Mutating a nanobody against a bacterial IclR-type helix-turn-helix protein

The target is a bacterial protein containing an HTH iclR-type domain, and the binder is a 113-residue nanobody (VHH). All structures and binding effects here are computed, and none has been tested experimentally.

Target sequence: MPLLDQKKNKSFLLVLNQLKQIDPEFPIQYAICLAEIAECEGCSLTDLSEKTGLALSTVSRIVGALSNYRQKGEAYGLVDMRVSETERRKKELFLTEKGLHTLTKILSSFE

Starting nanobody: QVQLQESGGGLVQPGGSLRLSCAASGTSSQSYILGWYRQAPGKERELVASITKGGTTVYAESVEGRFTISRDNVKNTLYLQMNSLKPEDTAMYYCRDFFTGSWGQGTQVTVSS

Folding the sequences together gives this model.
């Protein structure tokens, strides 16, 4: 009879609790976008749209909420949009210090 | 998979400095978030500092202002400059790649008079 891997299940629960610490109702697509940005700092909104399979308008709204443009409630402050040094119309996505701190706690739950 | 090799540990007097290095090899182009942890005898491993490929950094409160994390993205090498060392900084220091979850073997730092 296979036994539940209690260590892996505990890690899963810890990750979920860390997401809940951001916001009790933190949307899963926001978590997905946060993780994708961490793996591709410097990517554009278009790049994020391609990586997630979400419409550009959807990722733009999510990144706004993750940064400083949430119209309802406080913005999360986990992501920063920076204007490209080489392409003035291009916005590049980075983690803030708060974003890195948050993600580092989440990723530490896997050990 | 990523292999991580720490170096630069040693014995130093209080107030002294050390510079730790961690060379990452293998699929190193995937090392987006790197960090240093430490573990003192009888204690749990704790995060010391982390850094993104883009240069954003975070420090544990106990080391802020004294330690500086940095990285060389070309060499895929992680550094920790430790200044104003205290006996409570004595620990095994580990490099971690947060993308793969990989750990290095560790390098011992001992701060005593």
């Amino acid at each position: 009879m296979p036994l539940l891997d209690q260590k892996k299940n505990k890690s899963f629960l810890l990750v979920l609790n860390q997401l809940k610490q951001i916001d009790p109702e933190f949307p899963i697509q926001y978590a997905i976008c946060l993780a994708e940005i961490a793996e591709c700092e410097g990517c554009s909104l278009t790049d994020l749209s391609e990586k997630t399979g979400l419409a550009l308008s959807t990722v733009s709204r999510i990144v706004g909420a993750l940064s400083n443009y949430r119209q309802k409630g406080e913005a999360y402050g986990l992501v920063d949009m920076r204007v490209s040094e080489t392409e003035r119309r291009k916005k590049e996505l980075f983690l803030t210090e708060k974003g890195l701190h948050t993600l580092t706690k989440i990723l530490s739950s896997f050990e | 998979q990523v292999q991580l090799q720490e170096s630069g540990g040693g014995l130093v007097q209080p107030g002294g400095s050390l510079r730790l290095s961690c060379a990452a090899s293998g699929t190193s182009s995937q090392s987006y978030i790197l960090g240093w942890y430490r573990q003192a005898p009888g204690k749990e491993r704790e995060l010391v500092a982390s850094i993104t490929k883009g240069g954003t950094t975070v420090y544990a409160e106990s080391v802020e202002g004294r330690f500086t994390i940095s990285r060389d993205n070309v060499k895929n090498t992680l550094y920790l400059q430790m200044n104003s060392l205290k006996p409570e900084d004595t620990a095994m220091y580990y490099c971690r790649d947060f993308f793969t979850g990989s750990w290095g073997q560790g390098t011992q730092v001992t701060v005593s008079s």

Numbering is sequential along each chain, rather than by an antibody scheme. The starting nanobody lies along the target helix running from E97 to S108. Its I33 (CDR1) rests on target L100 and L103, V58 (CDR2) on E97, L100 and H101, and F98 (CDR3) on T104 and L107. Framework Y37 hydrogen-bonds to target S108, while W103 lies against the terminal E111.

To one side, nanobody Y32 and F99 meet E39 on another target helix. From CDR2, T52 and the G54 backbone hydrogen-bond to the target's loop residue E41, and T56 bonds to the backbone of its strand residue L95. Each step mutates the working design, meaning the best so far, and is compared with it.

1. F98→L is predicted to improve binding. This CDR3 position sits against target T104 and L107, and leucine keeps both contacts. A branched aliphatic side chain may fit the helix surface more comfortably than a rigid ring, though the contacts alone don't show why. L98 joins the working design.

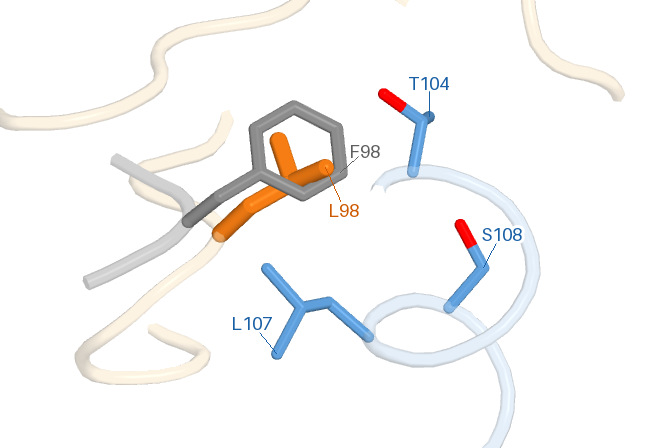
F98→L beside target T104, L107 and S108, with the old side chain gray, the new one orange and target residues blue. In every panel, a dashed line is a polar contact in that particular model; the description keeps to bonds found in a majority of the models.

2. R96→N ranks lower. In the working design, this CDR3 arginine hydrogen-bonds to the backbone of target F110, just past the end of the helix. Asparagine makes no lasting contact with the target, probably because it is too short to span the gap. R96 stays.

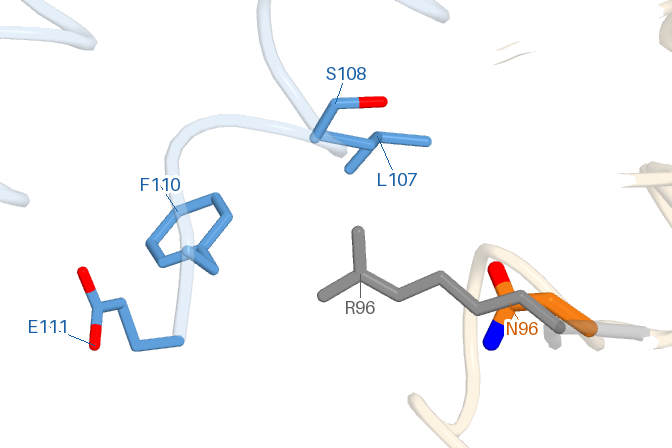
R96→N with target L107, S108, F110 and E111.

3. R96→Y is expected to give a much weaker binder. Tyrosine also loses the bond to the target's F110 backbone and finds nothing in its place. Both replacements suggest that the site suits arginine's long, flexible, positively charged donor, which a bulky ring cannot imitate. The mutation is dropped.

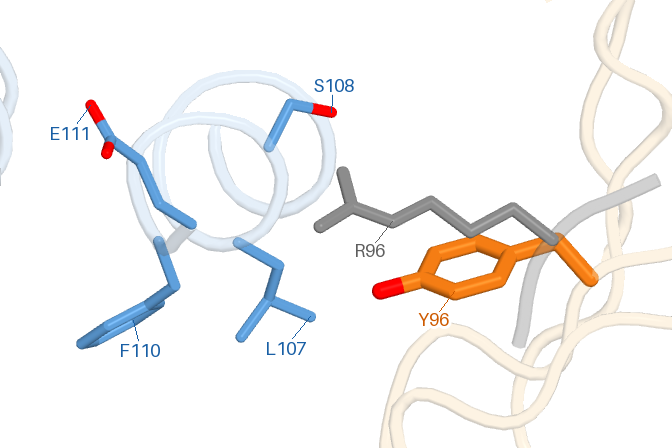
R96→Y near target L107, S108, F110 and E111.

4. I33→Q + L98→Q ranks far worse. The original residues cover target L100, L103, T104 and L107, a largely hydrophobic stretch of helix. Two polar amides would plausibly be poor partners for it, but the mutant cannot be placed reliably, so its contacts are unknown and neither mutation can be singled out. Both are discarded.

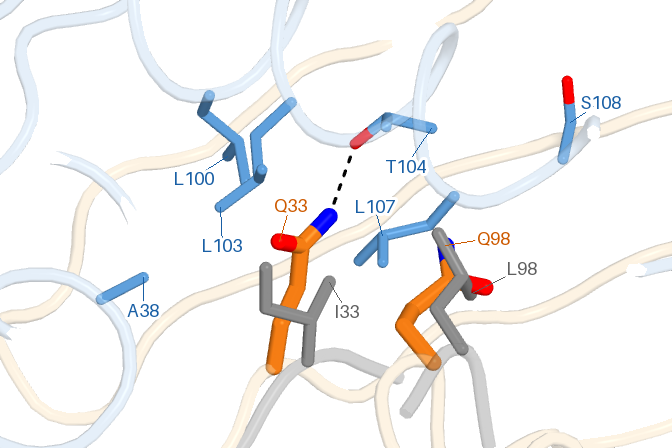
I33→Q + L98→Q with target A38, L100, L103, T104, L107 and S108.

5. T57→E leaves predicted binding about the same. Either side chain at this CDR2 position only grazes target E97 and L100. With so little involvement, even a new negative charge seems to matter little. The working design keeps T57.

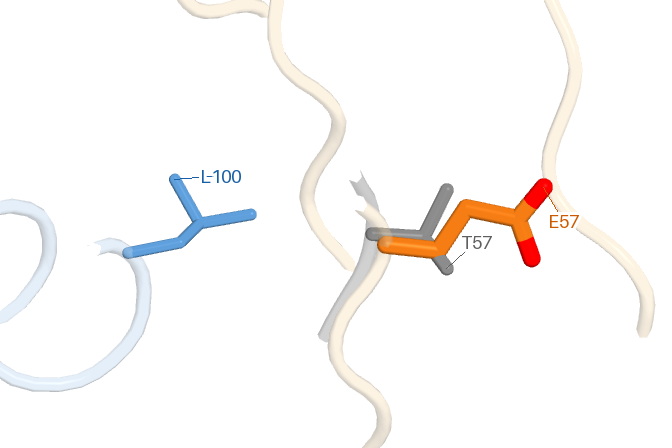
T57→E beside target L100.

6. Y32→N + G54→D is predicted to impair binding. N32 still lies against target E39 and adds a hydrogen bond to its backbone. D54 keeps the backbone bond to target E41, forms a salt bridge with R82 and touches F94. Meanwhile, nanobody I33 loses target L103. That loss, or an acid placed near E41, may outweigh the additions. The pair is not kept.

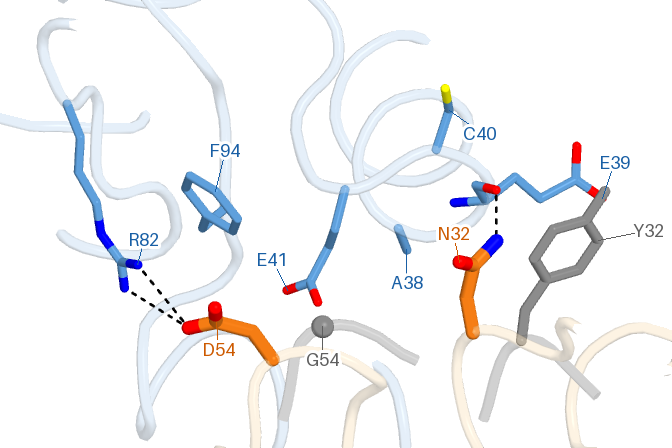
Y32→N + G54→D among target A38, E39, C40, E41, R82 and F94.

7. With S50→E + F99→N, the nanobody is predicted to bind much more weakly. E50 in CDR2 retains serine's hydrogen bond to target T104 and presses against L100 and T104, while N99 gives up phenylalanine's contacts with A38, E39 and L107. Nanobody Y37, L47 and L98 also lose target S108, T104 and L107, respectively. Crowding by a charged group and removal of a hydrophobic ring could both contribute. Neither mutation stays.

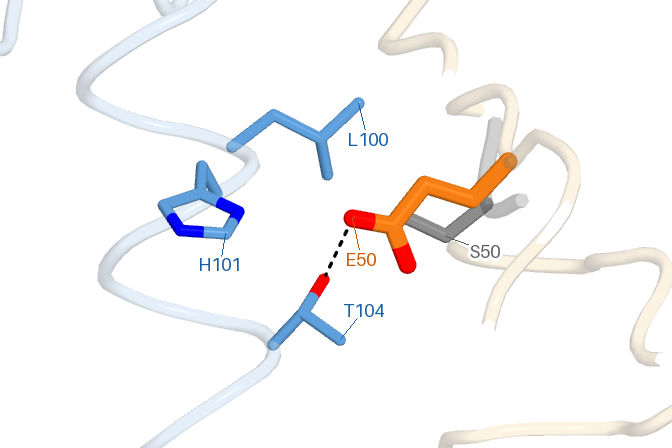
S50→E with target L100, H101 and T104.

8. T52→S ranks higher. Serine preserves this CDR2 position's hydrogen bond to target E41 and its contact with L100, but no longer packs against E41. The hydroxyl appears to be the useful part, and removing the methyl may let the loop settle more easily. S52 is carried forward alongside L98.

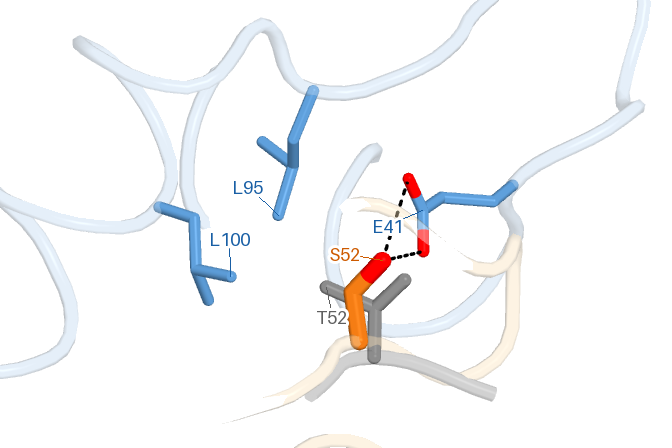
T52→S with target E41, L95 and L100.

9. G54→F + L98→Q ranks worse. F54 keeps the backbone bond to target E41 and adds packing on E41 and F94, and nanobody R96 gains a bond to the target's L107 backbone. Q98, however, holds only L107 and loses T104. Poorer coverage of the helix is a plausible cause, although the ring at 54 could also be responsible. The working design is unchanged.

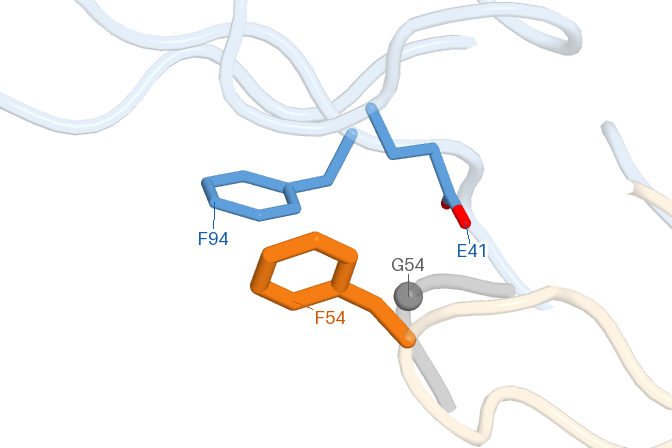
G54→F beside target E41 and F94.

10. T57→H makes little difference to the ranking. Histidine only brushes target E97 and L100, as threonine does, and nanobody S52 loses its contact with L100 at no evident cost. Position 57 again looks peripheral, and T57 remains.

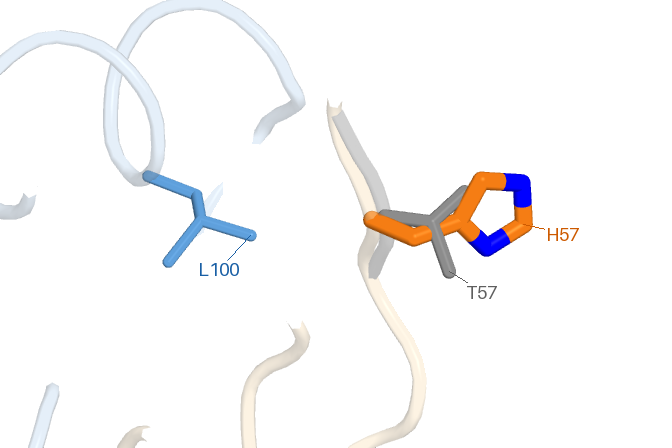
T57→H near target L100.

11. Y32→L + S52→N is expected to make a weaker binder. Both positions keep their partners, target E39 for L32 and E41 and L100 for N52. Around them, nanobody G54 and T56 lose their bonds to target E41 and L95, and I33 loses L103. The framework gains packing from Y37 to target S108 and a bond from W103 to the E111 backbone. This suggests a shift that loosens CDR2, perhaps to accommodate the larger asparagine. Both mutations are dropped.

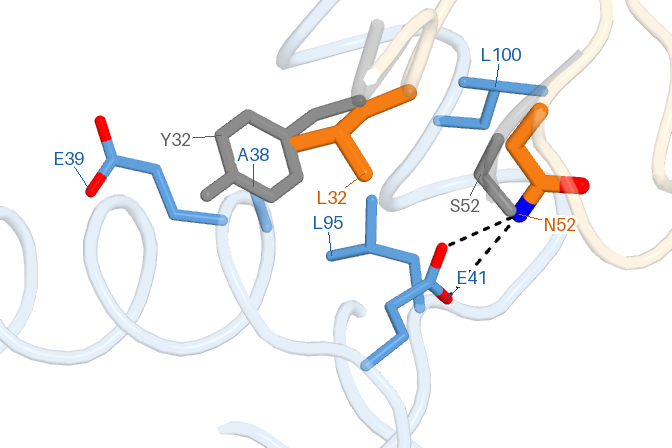
Y32→L + S52→N with target A38, E39, E41, L95 and L100.

12. G54→R + V58→I ranks about level with the working design. R54 keeps the backbone bond to target E41 and packs on E41 and F94. I58 adds target T104 to valine's contacts with E97, L100 and H101. There seems to be room for both larger side chains, but the extra contact brings no net predicted gain, and neither is adopted.

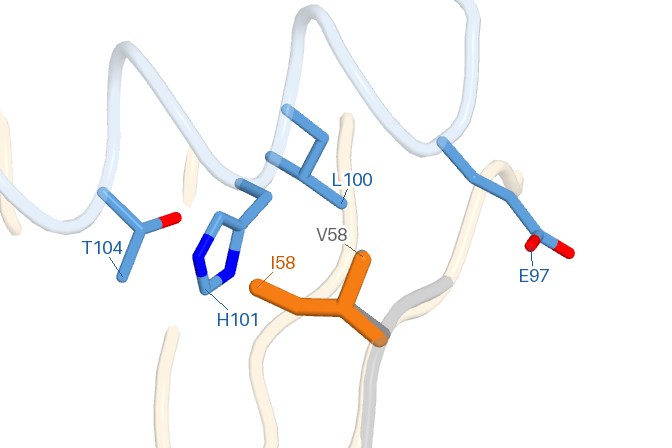
V58→I against target E97, L100, H101 and T104.

13. S50→D + I51→Y is predicted to impair binding severely. D50 keeps the hydrogen bond to target T104 and packs against L100 and T104, while Y51 loses isoleucine's faint contact with L100. Nanobody R96 trades its bond to target F110 for contact with E111. Burying an acid against the helix may be costly, and tyrosine may disturb CDR2 itself, but these effects can't be separated. The pair is discarded.

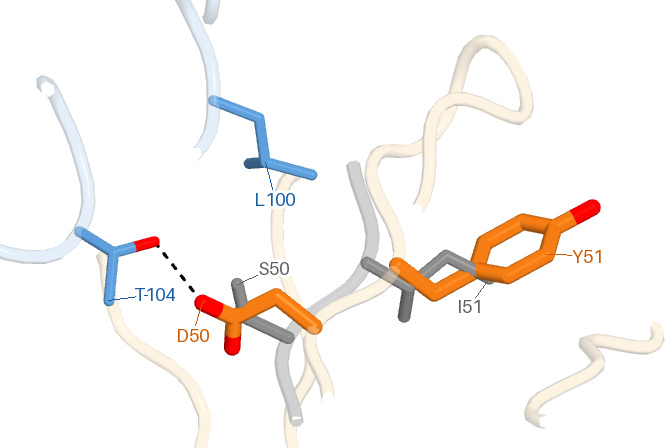
S50→D + I51→Y with target L100 and T104.

14. L98→P ranks far lower. Proline still touches target L107 but loses T104, as glutamine does in step 9. It also restricts the backbone and removes an amide hydrogen, so a distorted CDR3 may compound the lost packing. L98 is retained.

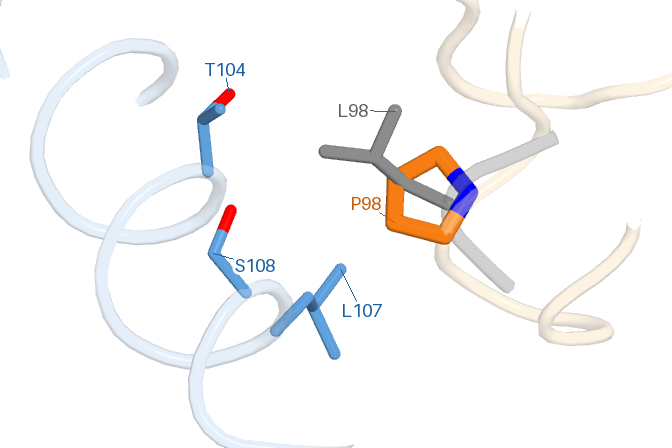
L98→P beside target T104, L107 and S108.

15. With Y32→N + G54→A, the nanobody is predicted to bind more tightly. N32 keeps the contact with target E39, and A54 adds packing on E41 and F94 while preserving the backbone bond to E41. A methyl may fill this space without the cost of charge or bulk. N32 also appears in step 6, which points toward alanine suiting the site better than aspartate, though position 52 has changed since and neither mutation is tested alone. Both enter the working design.

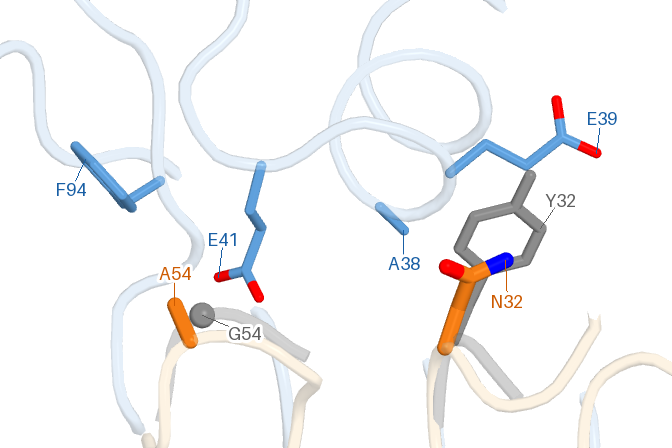
Y32→N + G54→A with target A38, E39, E41 and F94.

16. S50→W is predicted to weaken binding. Tryptophan packs on target L100 and T104 but gives up serine's hydrogen bond to T104. Nanobody Y37, L47 and S52 lose target S108, T104 and L100, respectively, although T56 gains target T96 and F99 gains L103. The ring probably wedges the surfaces into a poorer fit, in keeping with the other larger residues tried here. S50 stays.

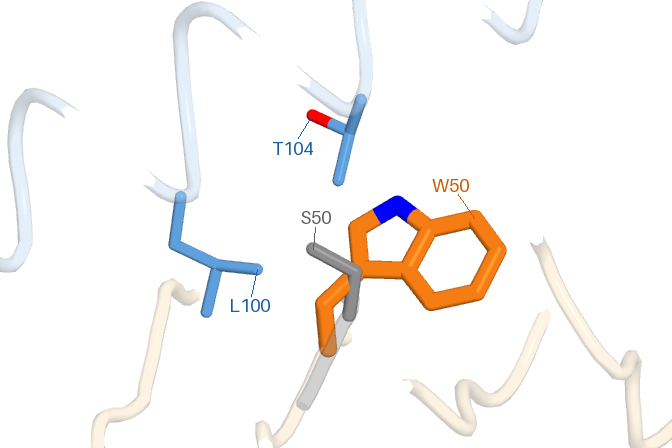
S50→W against target L100 and T104.

17. Q30→D + K53→R leaves the ranking essentially unchanged. Position 30 in CDR1 has no persistent target contact with either residue. Position 53 in CDR2 bonds to target E41 through its backbone, which arginine does just as lysine does. Neither mutation is carried forward.

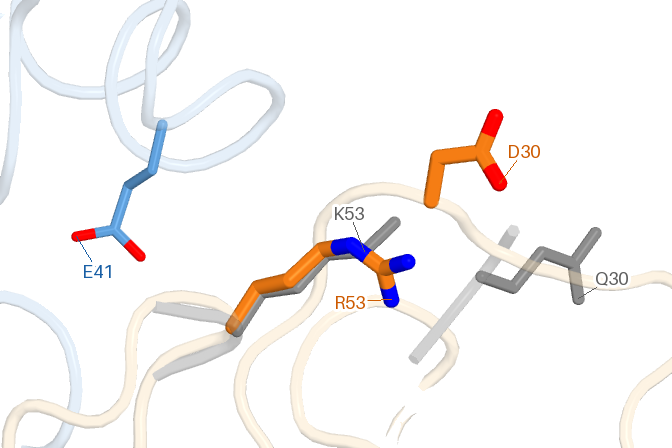
Q30→D + K53→R with target E41.

18. I33→S is expected to give a far weaker binder. Isoleucine rests on target L100, which the small, polar serine hardly reaches. Nanobody N32, S50 and L98 also lose their packing on target E39, T104 and L107, respectively. I33 therefore seems to seat its neighbors as well as cover the leucine, and it is kept.

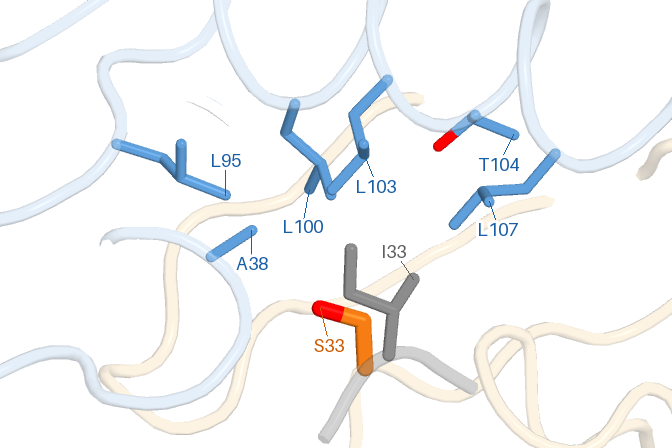
I33→S among target A38, L95, L100, L103, T104 and L107.

The best design overall is the one from step 15, carrying Y32→N + T52→S + G54→A + F98→L. It ranks far higher than the starting nanobody, and its interface is predicted with confidence.

Final nanobody: QVQLQESGGGLVQPGGSLRLSCAASGTSSQSNILGWYRQAPGKERELVASISKAGTTVYAESVEGRFTISRDNVKNTLYLQMNSLKPEDTAMYYCRDLFTGSWGQGTQVTVSS

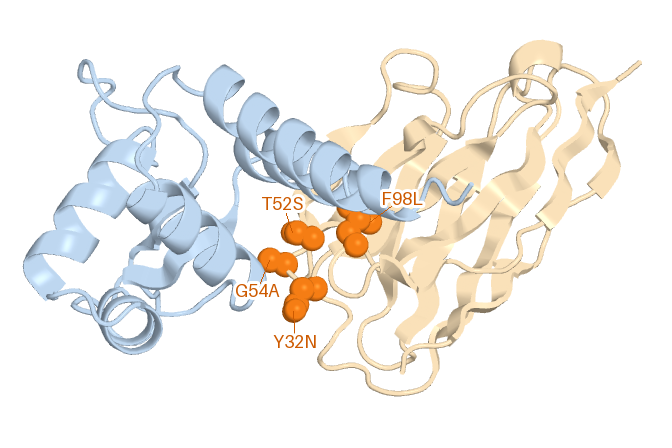
The final complex, with the target pale blue, the nanobody pale orange and side chains that differ from the start shown as orange spheres.

For this target, the predictions favor hydrophobic side chains of moderate size along the helix bearing L100, T104 and L107. On the nanobody, that means isoleucine at 33, leucine at 98 and valine at 58, where isoleucine also appears tolerated. F99 links target L107 to A38 and E39, though its contribution is never isolated. Framework L47 and Y37 complete this face at target T104 and S108.

Among the polar contacts, the predictions favor small hydroxyl side chains, with S50 at target T104 and S52 at E41, and a long arginine at 96 to reach the target's F110 backbone. The best design also keeps CDR2 bonded to target E41 through the backbones of 53 and 54, and to L95 through T56. Alanine at 54, beside target F94, is favored together with asparagine at 32, while position 57 and the noncontacting position 30 seem to offer little.

The modeled results argue against shrinking I33 to a polar residue, putting proline at 98 or replacing R96. Bulk or negative charge at 50 and glutamine on the hydrophobic face also look unpromising, though the acids and glutamines appear only in paired mutations. Added contacts are a poor guide on their own here, since several lower-ranked designs gain some while loosening the hold on the helix or the E41 loop.